# A minibinder against a TipAS antibiotic-recognition domain

The surface covered by this binder was largely helical and rich in aromatic and aliphatic side chains, with a few charged ones among them. It belonged to a TipAS antibiotic-recognition domain-containing protein from Mycobacteroides, and the binder was a helical design of 68 residues. All structures and outcomes here were computed rather than measured.

Target sequence: MPKSNESPLLGEFFSKLSFSDFWCGTTKADWIRIKTESDRLLADLAAAKREGIEAGSQRANALAEAHRLGIETYYDCTAEMQVCLAQMYVADDRFRAYHDDAEPGLAQWLHDVVIASHDTAATT

Starting binder: SKEELKRFENALKFAELLREILFEYVKKVPVEKSDSAFKELWEKVKSNPDVDVMALGDEYLEIVKKLQ

Structure prediction before any mutation:
């Protein structure tokens, strides 16, 4: 019988020490660059929400991919890992406030965008 | 498993917390000197599903502040 109750991301995440190796090897200049890129992405997400860009659209999917690639600075980020992050942004008051300070409702909007980006087969 | 999922979620949360701290302090302190503190706290997060991630984030923050 196939087992589907164990996510491969859990074993892969912990067995890869790349997150720890990345963190300990990263220079001040690299951290400044990463911060700059993160701030730009947050502003782009906020702008897209203000413009009324809908979850599942081509532009929203591109932004979800940009978010996922930003996380890959730190570790390999699967669709399941990205969904976990998006759920945390909504559920945790500090991360929700971080996003919502940039644009009201941004945490929930980003969550919906991420979910829809992994359900892309039916949009055409 | 439930414990593996909890440790994974804790690890993601801790990574996000520490990233926010480093973003705030990257221009103020020699952030690279926090590597050993990160290693110690990271092991606690990986091994214990019941760890208080926010408290560990606060411990890291105080270490980074002392680098000023």
């Amino acid at each position: 019988m196939p087992k589907s109750n164990e996510s491969p991301l859990l074993g892969e995440f912990f067995s890869k020490l790349s997150f720890s190796d990345f963190w300990c090897g990263t220079t001040k200049a690299d951290w400044i660059r990463i911060k700059t890129e993160s701030d730009r992405l947050l502003a782009d997400l906020a702008a897209a929400k203000r413009e009324g860009i809908e979850a599942g659209s081509q532009r929203a999917n591109a932004l979800a991919e940009a978010h996922r690639l930003g996380i890959e600075t730190y570790y390999d980020c699967t669709a399941e890992m990205q969904v976990c992050l998006a759920q945390m942004y909504v559920a945790d008051d500090r991360f929700r406030a971080y996003h919502d300070d940039a644009e009201p409702g941004l945490a929930q909007w980003l969550h919906d965008v991420v979910i829809a980006s992994h359900d892309t087969a039916a949009t055409t | 498993s439930k414990e593996e999922l909890k440790r994974f979620e804790n690890a993601l949360k801790f990574a996000e917390l520490l990233r926010e701290i480093l973003f705030e302090y990257v221009k103020k302190v020699p952030v690279e000197k926090s590597d050993s503190a990160f290693k110690e706290l990271w092991e606690k997060v990986k091994s214990n599903p019941d760890v208080d991630v926010m408290a560990l984030g606060d411990e890291y923050l105080e270490i980074v502040k002392k680098l000023q």

The binder's first helix made most of the starting contacts, while its second lay against the target between Phe13 and Cys24. Each step tested one mutation on the running best, initially the starting design.

Step 1. In simulations of the complex, the variant with methionine in place of Phe38 bound about as favorably as the running best and was not kept. From the second helix, phenylalanine had touched target Phe19, Ser20, Trp23 and Cys24, whereas methionine reached only Trp23. Binder Glu16 also lost its hydrogen bond to target Tyr89, so the contacts did not explain the tie.

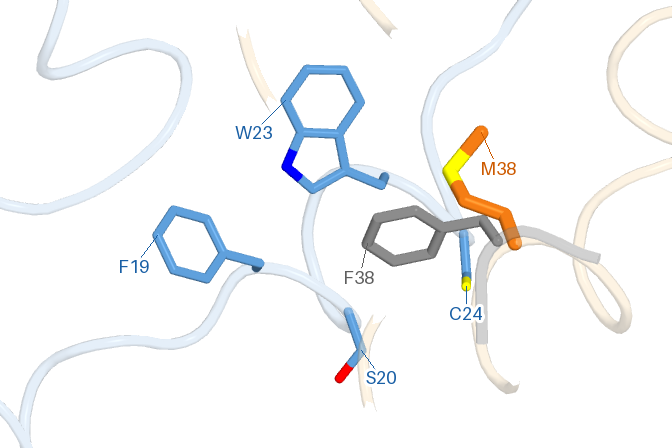
Methionine (orange) in place of binder Phe38 (gray), with target Phe19, Ser20, Trp23 and Cys24 in blue. Only one of the repeated predictions is pictured each time, with dashes for its possible hydrogen bonds; the text counts only contacts that most of the models share.

Step 2. When asparagine in place of Asp35 was modeled, the complex was stabilized, and the mutation was kept. Both second-helix residues touched target Cys24, but asparagine also hydrogen-bonded to its backbone, plausibly because an amide can donate a hydrogen bond and a carboxylate cannot. Binder Glu32 gained a hydrogen bond too, to the backbone of target Lys28.

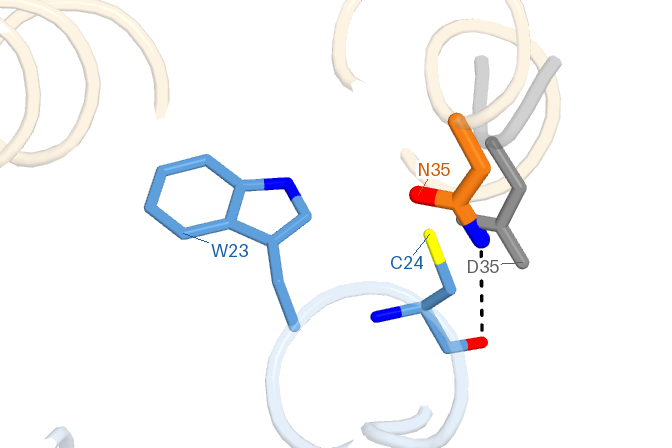
Asparagine in place of binder Asp35, with target Trp23 and Cys24.

Step 3. Predicted affinity with isoleucine in place of Ala11 turned out higher, making this the running best. This first-helix position met target Phe13 and Phe14 before and after, so the larger hydrophobic side chain probably filled the space beside those rings more fully.

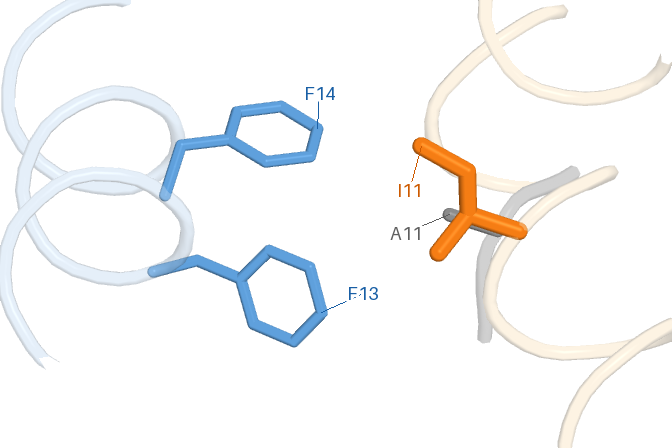
Isoleucine in place of binder Ala11, with target Phe13 and Phe14.

Step 4. It seemed from the model that the variant with aspartate in place of Glu4 bound less strongly, and it was dropped. Early in the first helix, glutamate had grazed target Ser7 and Leu10, while aspartate rested against target Phe14. Far away, binder Val29 lost its backbone hydrogen bond to target Lys28, though the cause of the decline was unclear.

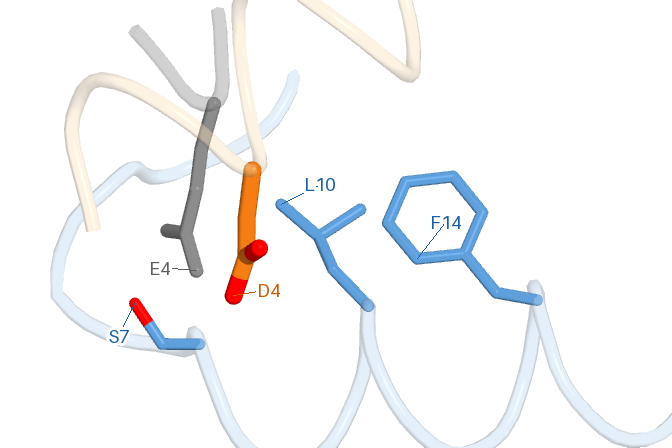
Aspartate in place of binder Glu4, with target Ser7, Leu10 and Phe14.

Step 5. In simulations, the variant with phenylalanine in place of Leu12 bound far less favorably and was discarded. Leucine, on the first helix, had nestled against target Tyr75, Cys84 and Leu85, and phenylalanine lost Cys84. The rigid ring was probably the wrong shape for this hydrophobic site.

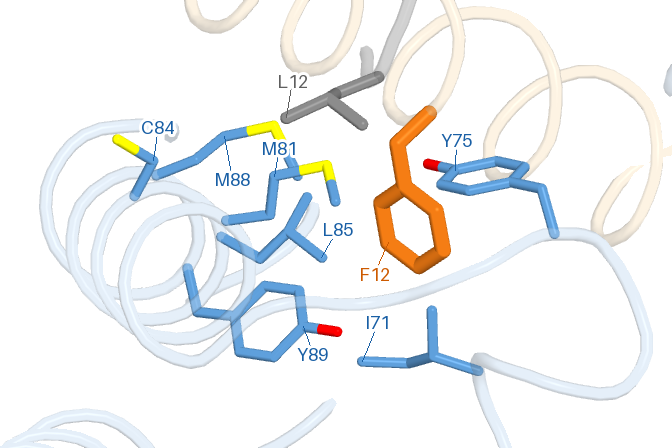
Phenylalanine in place of binder Leu12, with target residues including Tyr75, Cys84 and Leu85.

Step 6. When methionine in place of Glu20 was modeled, the complex was stabilized, and the mutation was carried forward. This first-helix position traded a salt bridge with target Arg94 for contact with target Phe95 and Tyr98, rings well suited to a nonpolar partner. Binder Asp58 took over the salt bridge, which may have made the trade cheap.

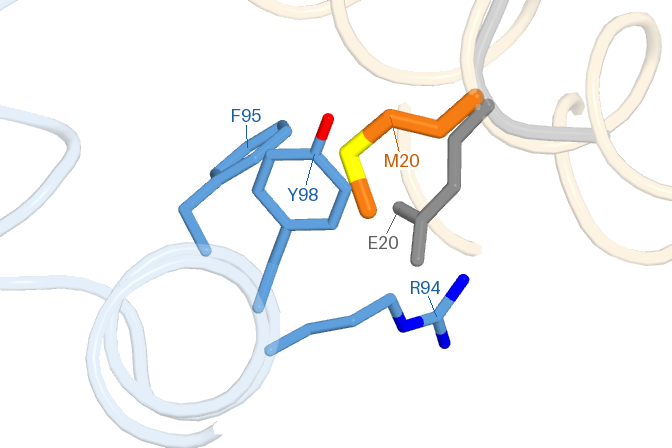
Methionine in place of binder Glu20, with target Arg94, Phe95 and Tyr98.

Step 7. Computed affinity with threonine in place of Asn35 turned out far lower, so asparagine stayed. Threonine only brushed target Trp23 and Cys24 and made no hydrogen bond to the Cys24 backbone, perhaps because its hydroxyl could not reach. Binder Val29 and Val31 also lost their hold on target Lys28.

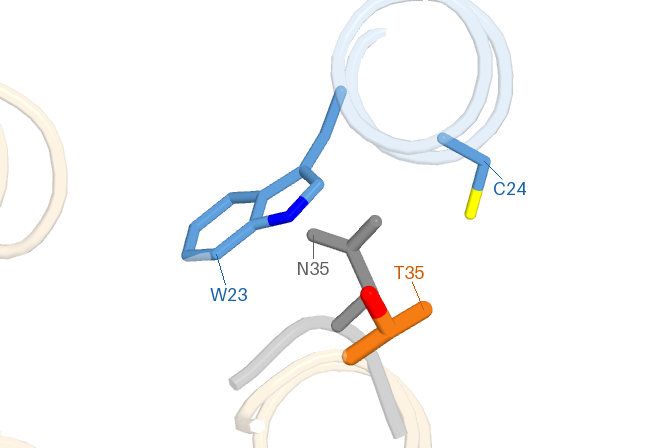
Threonine in place of binder Asn35, with target Trp23 and Cys24.

Step 8. The variant with isoleucine in place of Val29 seemed, in the prediction, to bind more strongly, and it became the running best. In the loop after the first helix, either residue made a backbone hydrogen bond to target Lys28. Binder Val31 gained contact with target Trp31, suggesting an indirect benefit from how the loop settled.

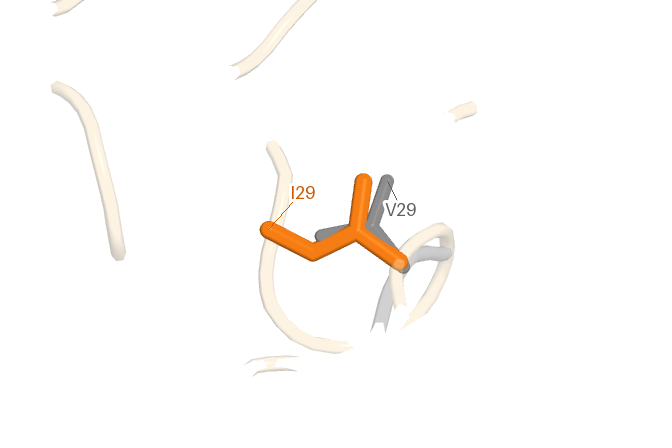
Isoleucine in place of binder Val29, with no target residue near enough to be drawn.

Step 9. In simulations, the variant with glutamine in place of Ile29 bound far less favorably and was rejected. Glutamine merely skimmed target Lys28, and the backbone hydrogen bond was gone. A branched hydrophobic side chain, whether valine or isoleucine, may have helped position the loop for that bond.

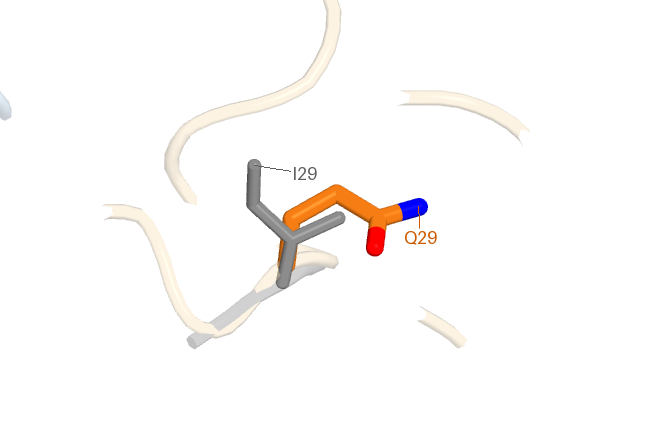
Glutamine in place of binder Ile29, with no target residue close enough to appear.

Step 10. When aspartate in place of Glu4 was modeled again, on the updated running best, the complex was essentially unaffected, and glutamate stayed. Neither residue now held a lasting contact with the target, which may explain the difference from step 4. Elsewhere, binder Phe38 lost touch with target Cys24.

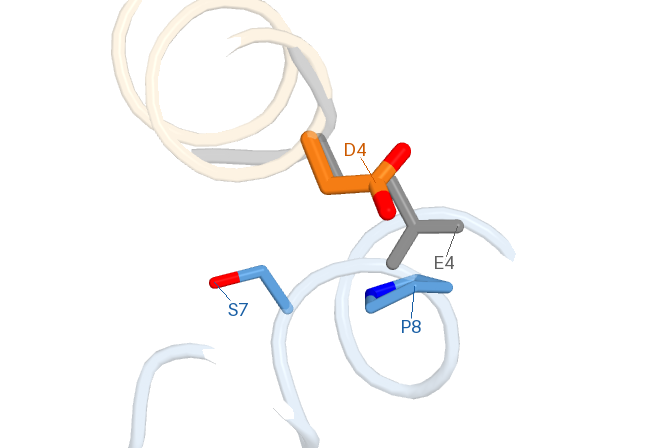
Aspartate in place of binder Glu4, with target Ser7 and Pro8.

Step 11. Predicted affinity with methionine in place of Phe23 turned out lower, so phenylalanine remained. Late in the first helix, the ring had spanned target Trp31, Ile34, Lys35 and Ser38. Methionine missed Ser38, and its slimmer, more flexible chain probably covered the patch less well.

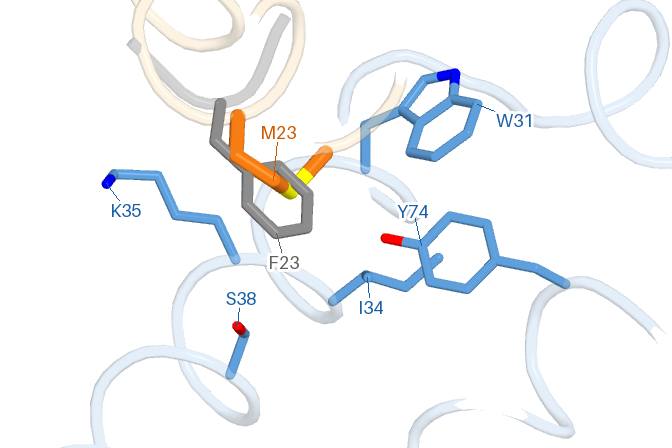
Methionine in place of binder Phe23, with target Trp31, Ile34, Lys35, Ser38 and Tyr74.

Step 12. It seemed from the model that the variant with isoleucine in place of Asn35 bound far less strongly, and it was dropped. Isoleucine lay against target Trp23 and Cys24, but its side chain could not hydrogen-bond to the Cys24 backbone. Nonpolar contact was apparently no substitute for that bond.

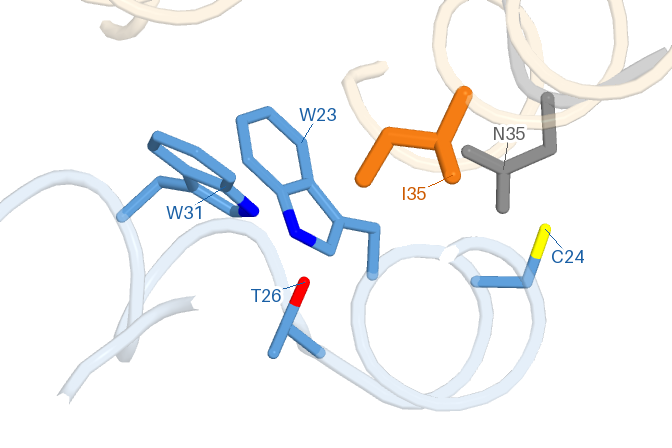
Isoleucine in place of binder Asn35, with target Trp23, Cys24, Thr26 and Trp31.

Step 13. In simulations, the variant with glutamate in place of Val26 bound far less favorably and was discarded. Near the end of the first helix, valine had sat against target Trp31 and Ile32. Glutamate kept both and reached target Lys35 without forming a salt bridge, so the likely cost was an unpaired charge on a hydrophobic surface.

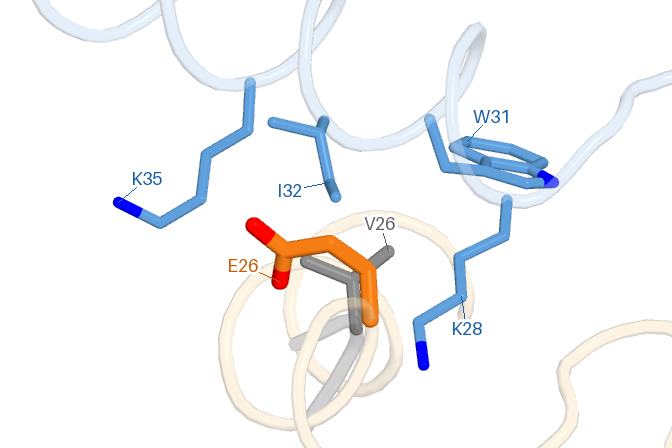
Glutamate in place of binder Val26, with target Lys28, Trp31, Ile32 and Lys35.

Step 14. When glutamate in place of Leu17 was modeled, the complex was about as stable as before, and leucine was retained. This first-helix leucine had only glancing contact with target Arg94 and Phe95, whereas glutamate formed a salt bridge with the former and leaned on the latter. The cost of stripping water from the charges may have canceled the gain.

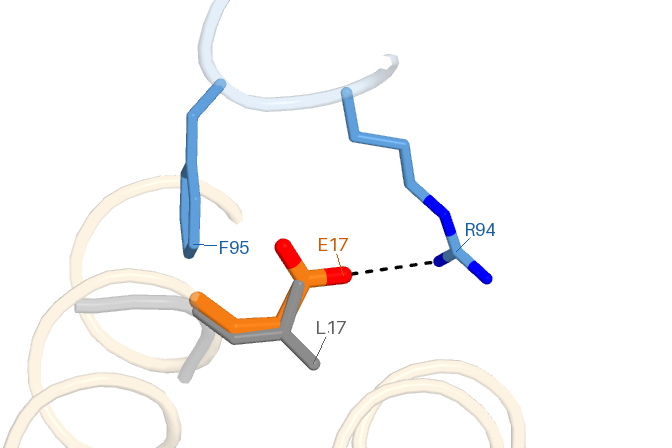
Glutamate in place of binder Leu17, with target Arg94 and Phe95.

Step 15. Computed affinity with leucine in place of Phe8 turned out roughly unchanged, and the running best stood. The first-helix ring had touched target Leu10, Met81 and Cys84, of which leucine kept only Met81. Binder Leu12 now reached that methionine too, possibly compensating.

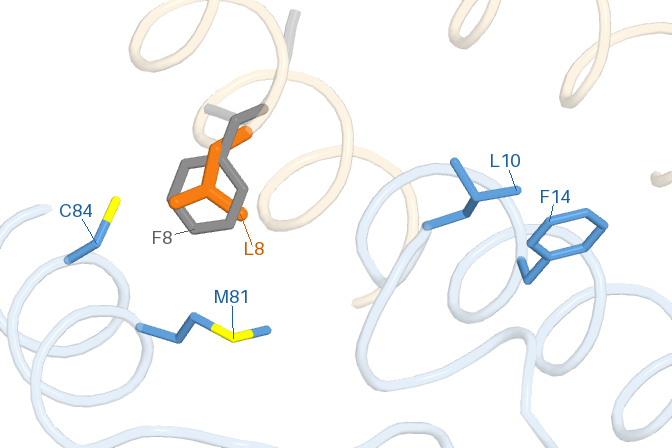
Leucine in place of binder Phe8, with target Leu10, Phe14, Met81 and Cys84.

Step 16. The variant with glutamine in place of Phe38 seemed, in the prediction, to bind far less strongly, and it was rejected. Glutamine kept target Trp23 but lost Phe19, Ser20 and Cys24. Methionine had shed the same contacts harmlessly in step 1, albeit in an earlier design, so glutamine's polarity was the likelier problem.

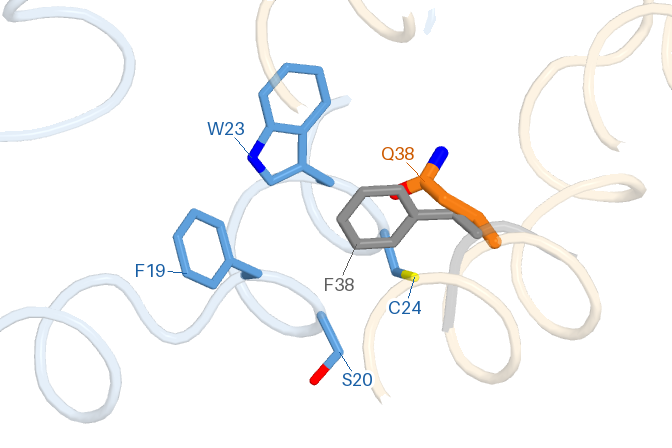
Glutamine in place of binder Phe38, with target Phe19, Ser20, Trp23 and Cys24.

Step 17. In simulations, the variant with phenylalanine in place of Met20 bound about as favorably as the running best, and methionine stayed. Both rested against target Phe95 and Tyr98, suggesting that nonpolar character mattered more here than exact shape.

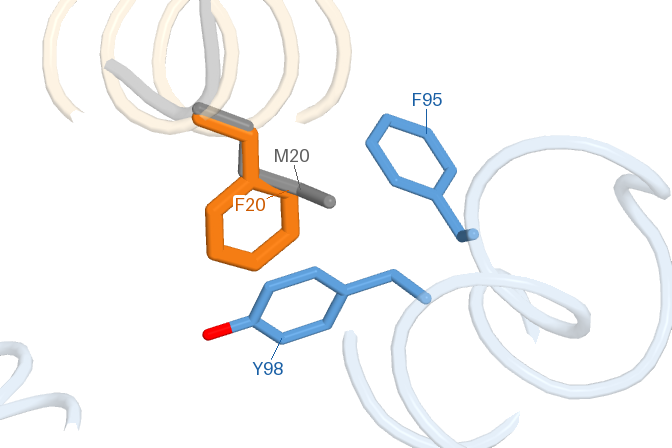
Phenylalanine in place of binder Met20, with target Phe95 and Tyr98.

The overall best design was the one reached in step 8, carrying Ile11, Met20, Ile29 and Asn35. It was predicted to bind far better than the start, and its interface was modeled with confidence.

Final binder: SKEELKRFENILKFAELLRMILFEYVKKIPVEKSNSAFKELWEKVKSNPDVDVMALGDEYLEIVKKLQ

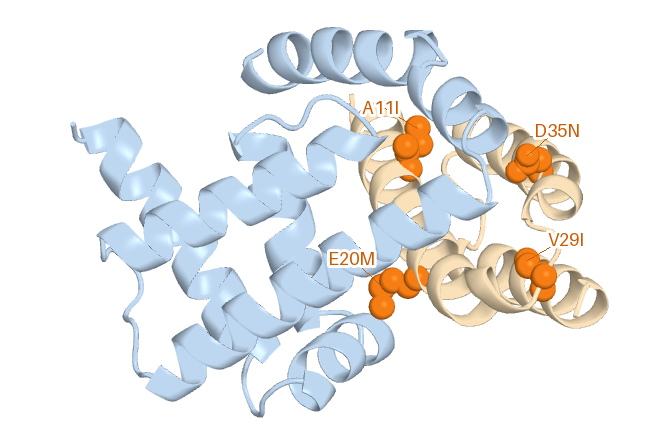
The final complex, with the target pale blue, the binder pale orange and the mutated side chains as orange spheres.

The predictions favored a hydrophobic face on the binder's first helix: isoleucine at 11 against target Phe14, leucine at 12 against target Tyr75 and Leu85, methionine or phenylalanine at 20 against target Phe95 and Tyr98, and Phe23 and Val26 around target Trp31. Beyond that helix, they favored isoleucine at loop position 29 and a large nonpolar residue at 38, beside target Trp23.

The clearest polar preference was asparagine at binder position 35, bonded to the backbone of target Cys24. Binder Lys13, Glu16 and Asp58 made polar links to target Asp92, Tyr89 and Arg94, respectively, but were never varied. Binder position 8 accepted leucine and position 17 glutamate, without gain. The predictions argued most strongly against a bulky ring at 12, a negative charge at 26, glutamine at 29 or 38, and threonine or isoleucine at 35.